# Mutating a minibinder against 5-hydroxyisourate hydrolase

The binder covers a surface of 5-hydroxyisourate hydrolase made of β-strands and their neighboring loops, where leucines and prolines lie among histidines and charged side chains.

Target sequence: MSASGRPQPMGRLTTHVLDSAHGCPGHGIKIELYRVEGQQLELIATTLTNHDGRCDQPVLQGEDFRPGVYQLVFNAGDYYRARGVQLPEPAFLDQVVLRFGIASADDHYHVPLLISPYSYSTYRGS

Starting minibinder, 93 residues: SPPNELDELGLYPEEEVIKMFVLVFREYLKYIGEPSEEKVKAYEEFLKRQFKKLKKEGYSQRMIVYMILAEMDDDMYEFFKRRLIEILRERRQ

Predicted starting complex, target first:
């Protein structure tokens, strides 16, 4: 229960990042979450992936978790540069941007992401 | 940073890894109050299909394990992580 005594939305947004180039979780990737409002982007969360390639808390939860259009931004270029990977300038995939919709405040949205310096793959997990 | 203990699952025979996941899934269903041997059997079939598919696509077993874990929601993932690590530690001794 929230501090207000009202049940909070049951849904949440989570992610899990895998580094397919090295065959490991993507540890220490900066993630930014934006809410899309017309032509404006509102930054609503910034986090880092942990040792497992997950976030210690859901990227979005509680009363802030509501239907709308969002963007997740994964700073893949910084991650690979920190690992010593030589990337072109500008990097082909410096940021991986996923724009998606949340239709229900009660659904759990889990977004796995596989990255490499030149490719990514994503889907909504079950 | 410390090594990820789950990396070790890449070193076991595929059949043993599947058995570990099936065991933990059965425990998980009990933990959430929804025991079902039908779901356990379906999960085993799912795992066999995923290993076959992803091996054909060229992924290492370590990567396949991470890809299976990455699809889990937070609660299931944390349960699996804890139990798999316990099982691995027990097998070391």
């Amino acid at each position: 229960m929230s501090a207000s005594g009202r049940p909070q939305p049951m849904g949440r947004l989570t992610t899990h990042v895998l580094d397919s180039a090295h065959g490991c979780p993507g540890h220490g990737i900066k993630i930014e979450l934006y809410r899309v409002e017309g032509q404006q982007l509102e930054l609503i969360a910034t986090t880092l992936t942990n040792h497992d390639g997950r976030c210690d808390q859901p990227v979005l939860q509680g009363e802030d978790f509501r239907p709308g259009v969002y963007q997740l931004v994964f700073n893949a270029g910084d991650y690979y540069r920190a690992r010593g990977v030589q990337l072109p300038e500008p990097a082909f995939l410096d940021q991986v941007v996923l724009r998606f919709g949340i239709a229900s405040a009660d659904d759990h949205y889990h977004v796995p992401l596989l990255i490499s310096p030149y490719s990514y793959s994503t889907y909504r997990g079950s | 940073s410390p090594p990820n203990e789950l990396d070790e699952l890449g070193l076991y025979p595929e059949e043993e890894v599947i058995k570990m996941f099936v065991l933990v899934f059965r425990e998980y269903l009990k933990y959430i109050g929804e025991p079902s041997e039908e779901k356990v059997k379906a999960y085993e079939e799912f795992l066999k299909r995923q290993f076959k598919k992803l091996k054909k696509e060229g992924y290492s077993q370590r990567m396949i394990v991470y890809m299976i874990l990455a699809e889990m929601d937070d609660d299931m993932y944390e349960f699996f992580k804890r139990r798999l690590i316990e099982i691995l530690r027990e097998r070391r001794q």

At the start, binder helix 4 lays M63, Y66, M67 and A70 around target L18, while helix 5 faces target R12, D52 and R54. All structures here are computer models, and every effect on binding is predicted from them, not measured.

## D74→S + K81→Y

If D74→S + K81→Y is made, binding to the target is likely to be far poorer. Both mutations remove a salt bridge from helix 5: binder D74 pairs with target R54, and binder K81 with target D52. The variant cannot be placed reliably on the target. Lost charge pairing is a plausible cause, though the two effects cannot be separated.

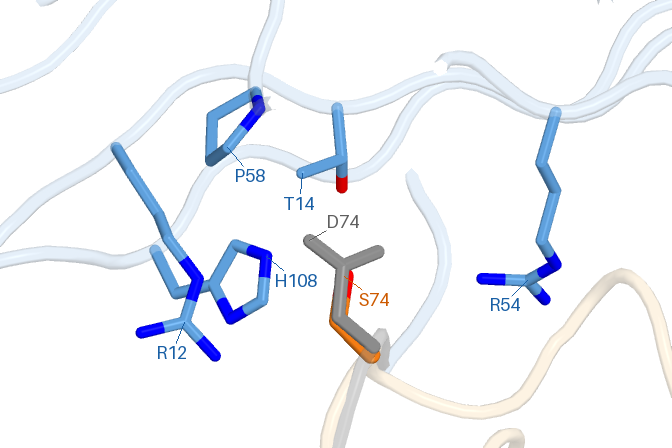
D74→S, overlaid on the earlier design's pose near target R12, T14 and R54, with the old side chain gray, the new one orange and target residues blue. The close-ups each come from a single predicted structure, whose polar contacts are dashed; only those that persist from model to model count as bonds in the text.

## M67→W

Once M67→W is introduced, the predicted interaction weakens sharply. Binder M67, on helix 4, rests against target L18 and L114, and with tryptophan no dependable binding arrangement emerges. A flexible methionine can adapt to the leucines, whereas the rigid indole is probably too large.

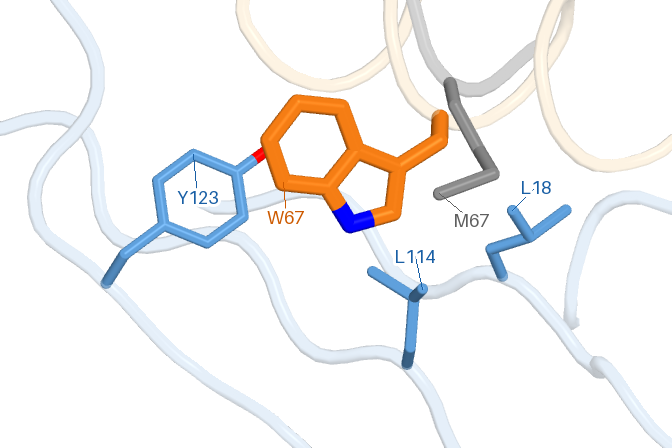
M67→W beside target L18, L114 and Y123.

## L69→Y

Predicted affinity for L69→Y shows a steep decline from the best design so far. This helix 4 position keeps its backbone hydrogen bond to target R54, but binder A70 loses its own. Binder Y77 and K81 also stop packing against target H16 and D52, respectively. The larger ring may disturb how the binder's helices sit together.

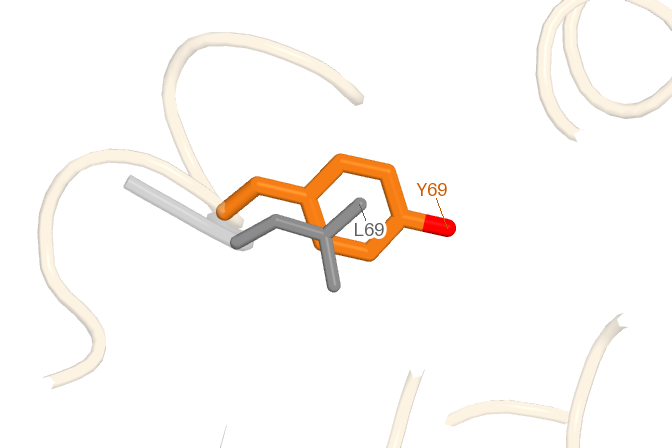
L69→Y, with no target residue near enough to draw.

## D73→P + D75→S

With D73→P + D75→S, binding is likely to be poorer. Binder position 73, in the loop before helix 5, only grazes the target with either side chain. On the helix, serine gives up the salt bridge from binder D75 to target R12. The lost charge, a loop constrained by proline, or both could be responsible.

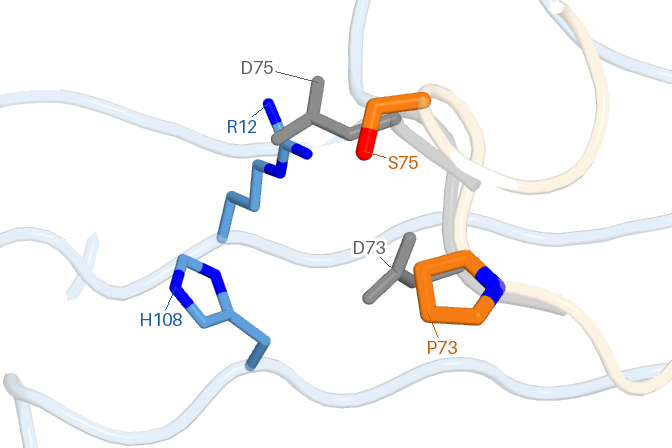
D73→P + D75→S near target R12 and H108.

## N4→H + E71→V + Y77→F

Once N4→H + E71→V + Y77→F is introduced, the modelled interaction strengthens. In the binder's N-terminal loop, H4 packs against target P25 and H51 and hydrogen-bonds to D52, all of which N4 merely brushes. On helix 4, V71 trades glutamate's hydrogen bond to target Y123 for packing that covers G125 as well as Y123. On helix 5, F77 stays against target D52 and R54 but lacks tyrosine's hydrogen bond to D52 and its contact with H16. Binder F46 also gains contact with target S126.

This variant alone cannot apportion the credit. All three mutations are carried forward.

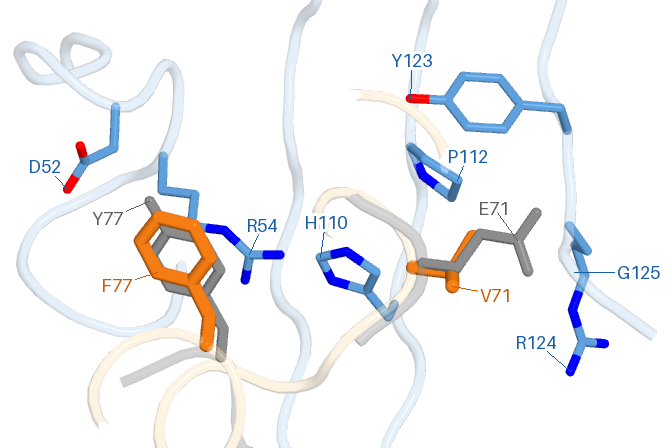
E71→V + Y77→F among target D52, R54, H110, Y123 and G125.

## E5→P + K53→R

Computed affinity for E5→P + K53→R improves on the best design so far. Binder position 5, on helix 1, skims target H51 before and after, and position 53, on helix 3, has no lasting target contact. The contacts do not explain the gain, although proline might steady the neighboring binder H4. Both mutations are kept.

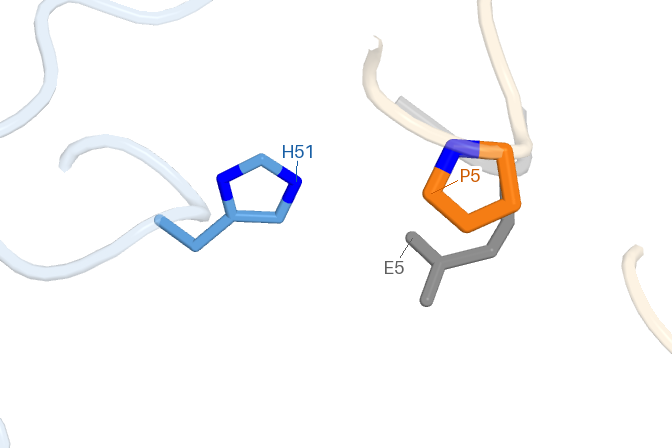
E5→P next to target H51.

## H4→F + K81→F

If H4→F + K81→F is made, binding is expected to be much poorer. Binder H4 and K81 both engage target D52, through a hydrogen bond and a salt bridge, and phenylalanine can supply neither. Stripping that aspartate of polar partners may be the problem, but the variant's placement is too uncertain to reveal new contacts.

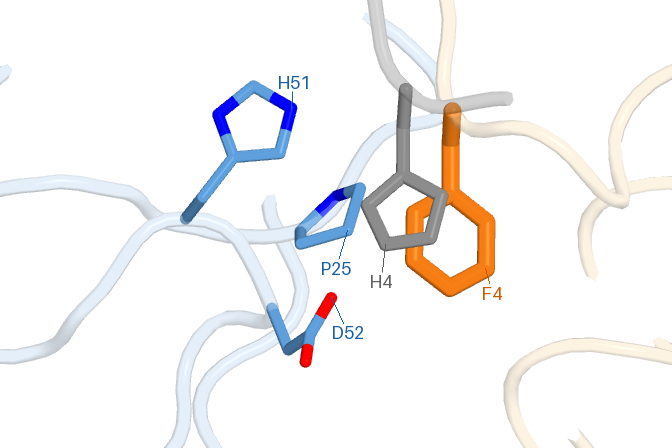
H4→F beside target P25, H51 and D52.

## H4→R + M72→D + F77→Q

Introducing H4→R + M72→D + F77→Q greatly weakens the predicted interaction and leaves no trustworthy model of the complex. The binder loses the H4 ring that lies on target P25 and H51, and the F77 ring that lies on target D52 and R54. Binder loop residue M72 bonds to target R54 through its backbone, so aspartate might act indirectly by reshaping the loop. No single mutation can be blamed.

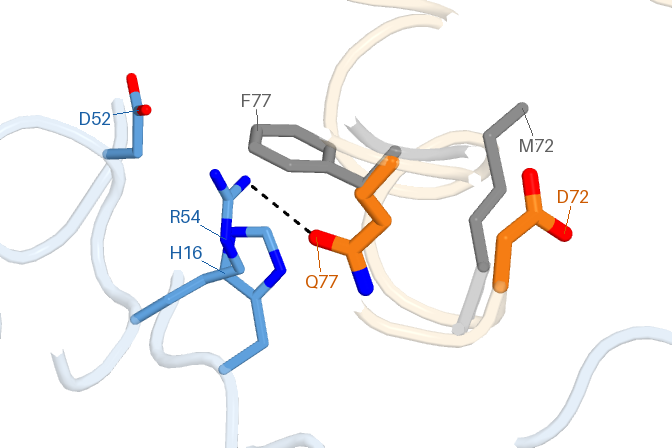
M72→D + F77→Q near target H16, D52 and R54.

## R62→Y

Predicted affinity for R62→Y shows no real departure from the best design so far. Binder R62, on helix 4, hydrogen-bonds to the backbone of target H22 and G23, while tyrosine only just reaches G23. Those bonds therefore seem to add little net benefit. R62 stays.

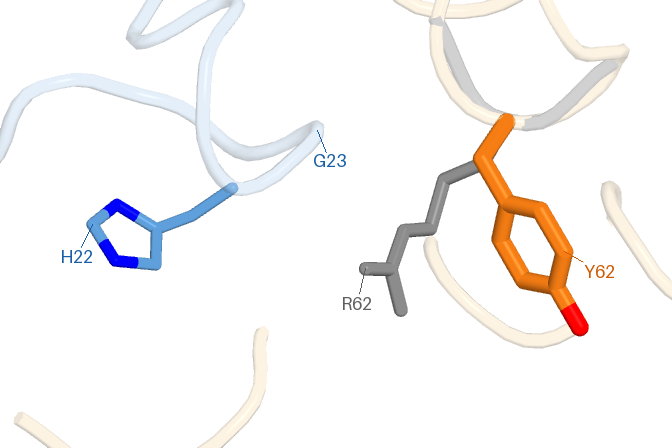
R62→Y alongside target H22 and G23.

## V65→S

If V65→S is made, binding is likely to be better. Neither valine nor serine at this helix 4 position makes sustained contact with the target, so the contacts offer no explanation, and the effect may arise within the binder. S65 joins the best design so far.

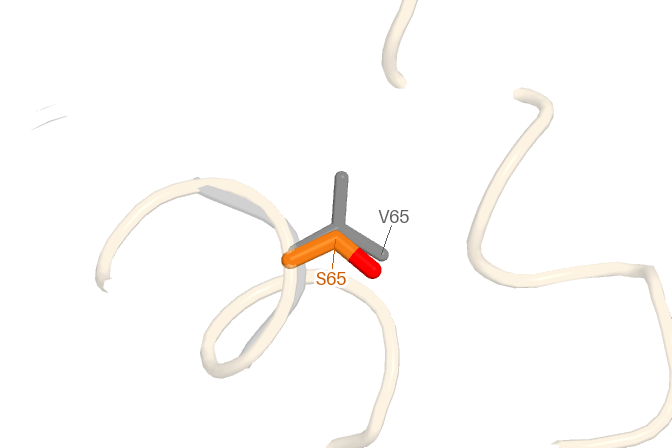
V65→S, with no target residue within drawing range.

## H4→N

Once H4→N restores the starting residue, the computed interaction weakens. The binder's packing against target P25 and H51 and its hydrogen bond to target D52 fade to glancing contacts. This reversal isolates one of the earlier trio of mutations and shows that histidine itself helps in the models, probably by combining a flat ring with a hydrogen-bond donor.

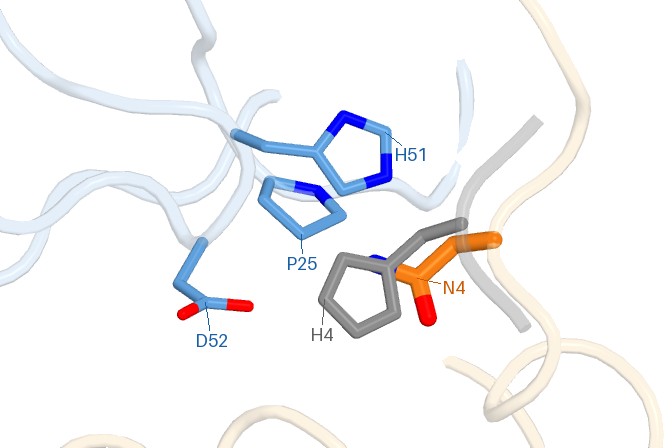
H4→N facing target P25, H51 and D52.

## H4→S + P13→S + E44→R

Modelled affinity for H4→S + P13→S + E44→R falls far below the best design so far. Binder S4 keeps none of histidine's contacts with target P25, H51 and D52. The binder also shifts, and its F77 leaves target H16, which it touches in the best design so far. Binder positions 13, in a loop, and 44, on helix 3, have no stable target contact either way, but could contribute through the fold.

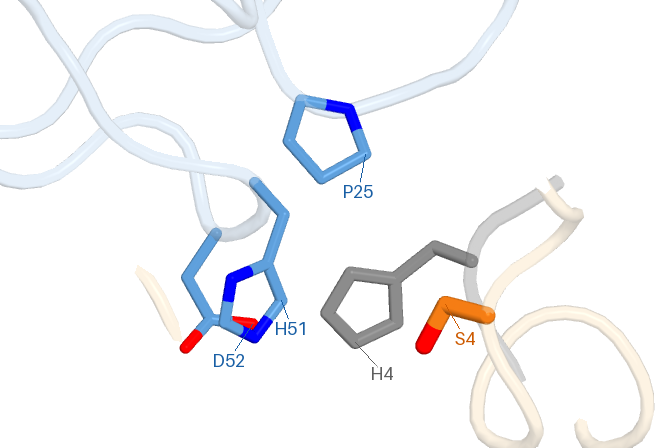
H4→S near target P25, H51 and D52.

## K81→R

With K81→R, binding is likely to be comparable. Arginine preserves the salt bridge from helix 5 to target D52, though not lysine's packing against that residue. This suggests that positive charge matters more here than exact shape. K81 is retained.

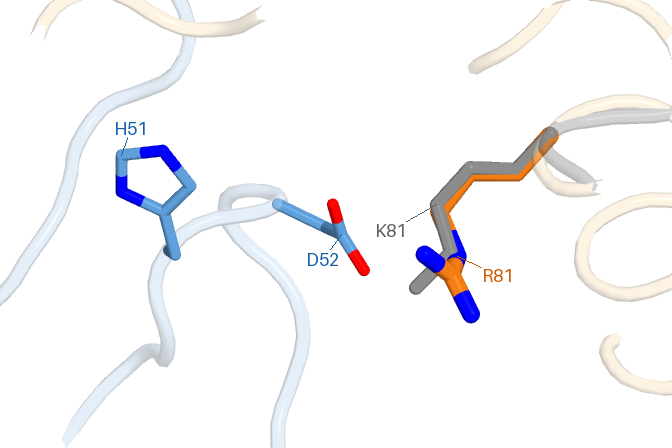
K81→R beside target H51 and D52.

## L69→Q + D74→W + E78→H

Once L69→Q + D74→W + E78→H is introduced, the predicted interaction weakens. Binder D74, which by now pairs with both target R12 and R54, gives way to a tryptophan lying against target C55 and D56. Binder Q69 keeps the backbone bond to target R54, and binder H78 removes a negative charge from beside target D52. Elsewhere, binder V71 gains target R124 while binder F77 loses target H16. The lost salt bridges may outweigh the new packing and the relieved repulsion.

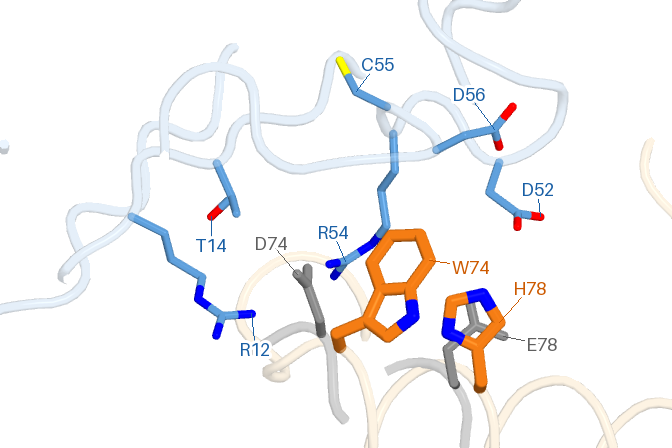
D74→W + E78→H among target R12, D52, R54, C55 and D56.

## S1→Q + D74→R + K81→N

Computed affinity for S1→Q + D74→R + K81→N drops steeply from the best design so far. At the binder's N-terminus, Q1 keeps the hydrogen bond to target H27 and adds packing there. On helix 5, salt bridges become hydrogen bonds, from R74 to the backbone of target D56 and from N81 to target D52. Binder F46 gains target G125, and binder E78 is no longer close to target D52. Reversing the charge that faces the target's arginines is a likely cost, though it is not tested alone.

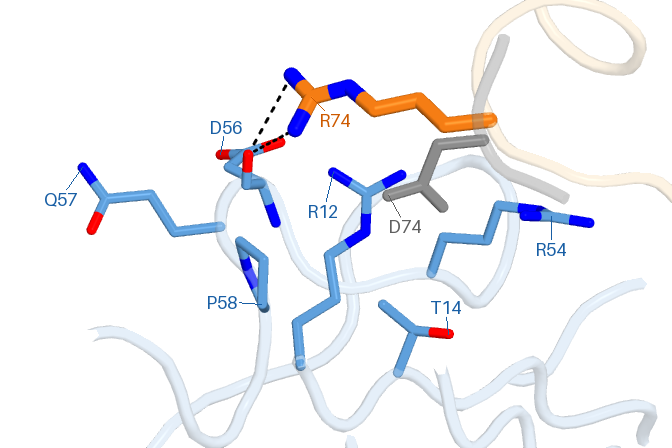
D74→R near target R12, R54 and D56.

## S1→T + A70→Y + F77→K

If S1→T + A70→Y + F77→K is made, binding is likely to be far poorer. Binder A70 nestles against target H16 and L18, with backbone bonds to target R54 and H110. Tyrosine adds contact with target P25 and bonds instead to target H16 and D52, with the binder docked differently, perhaps because the ring cannot fit alanine's space. Binder K77 replaces aromatic packing with a positive charge near target R54, and binder T1 loses the bond to target H27.

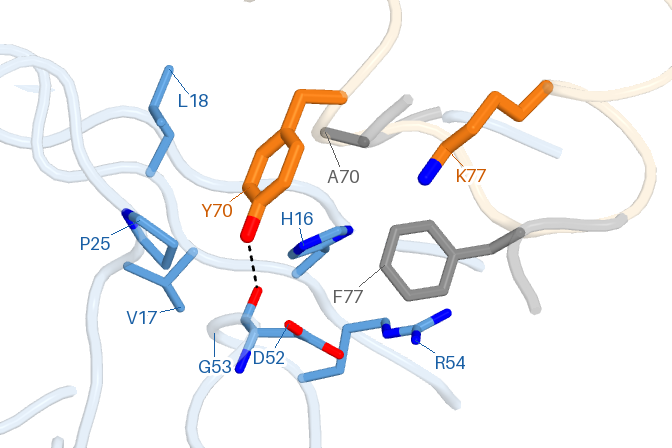
A70→Y + F77→K among target H16, L18, P25, D52 and R54.

## S1→H + M67→K + F77→G

Introducing S1→H + M67→K + F77→G weakens the modelled interaction severely. Binder H1 abandons target H27 and only brushes target R83. Binder K67 scarcely reaches target L18, L114 and Y123, and binder G77 has no side chain to cover target H16, D52 and R54. Binder D75 gains a salt bridge to target R12, but binder A70 loses its bond to target R54. Lost packing on both helices is a reasonable explanation.

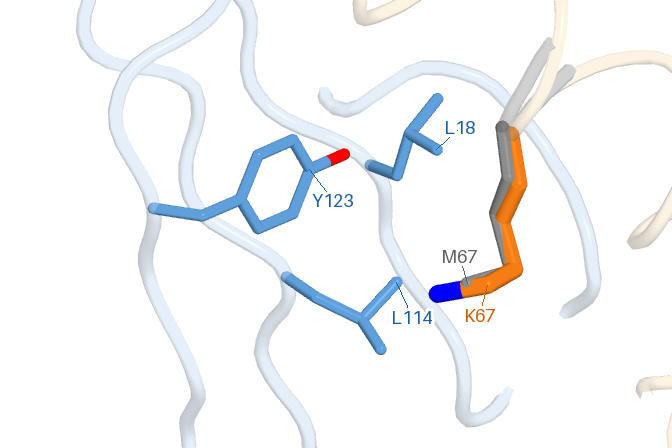
M67→K beside target L18, L114 and Y123.

## V71→S

Predicted affinity for V71→S is about level with the best design so far. Binder V71 sits against target Y123 and G125, whereas serine makes only light contact with them and with target H110 and S126. Valine's packing thus appears dispensable, but the mutation is not adopted.

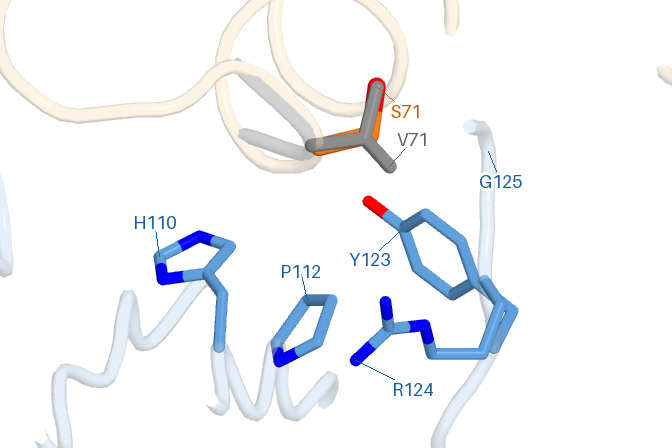
V71→S near target H110, Y123 and G125.

## The final design

The best design overall carries N4→H + E5→P + K53→R + V65→S + E71→V + Y77→F. It is predicted to bind far better than the start, and its interface is modelled with confidence.

Final sequence: SPPHPLDELGLYPEEEVIKMFVLVFREYLKYIGEPSEEKVKAYEEFLKRQFKRLKKEGYSQRMISYMILAVMDDDMFEFFKRRLIEILRERRQ

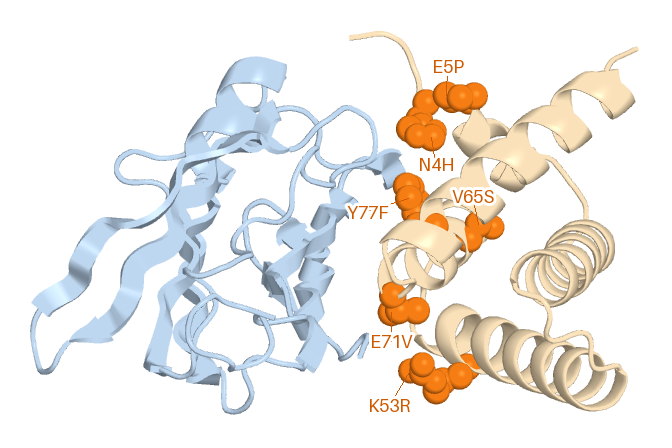
The whole final complex, with the target pale blue, the binder pale orange and side chains that differ from the start as orange spheres.

## What this target wants from a binder

The predictions favor a largely nonpolar helix 4 face, with binder M63, Y66, M67 and A70 covering target L18 and the methionines reaching target L114. Flexible methionine suits position 67, and position 70 probably needs to stay small, so that the nearby backbone can bond to target R54 and H110.

Around that core, they favor histidine at binder position 4, against target P25, H51 and D52. Evidence mostly from combined mutations also points to an acid at 74 for target R12 and R54, an aromatic ring at 77, and lysine or arginine at 81 for target D52. Binder S65 and the pairing of P5 with R53 help without an evident contact, while positions 62 and 71 tolerate the substitutions tried.

The predictions argue against tryptophan at binder position 67, tyrosine at 69 and giving up H4. Less directly, they warn against bulk at 70, lysine at 67 or 77, and removing the charges that pair helix 5 with the target.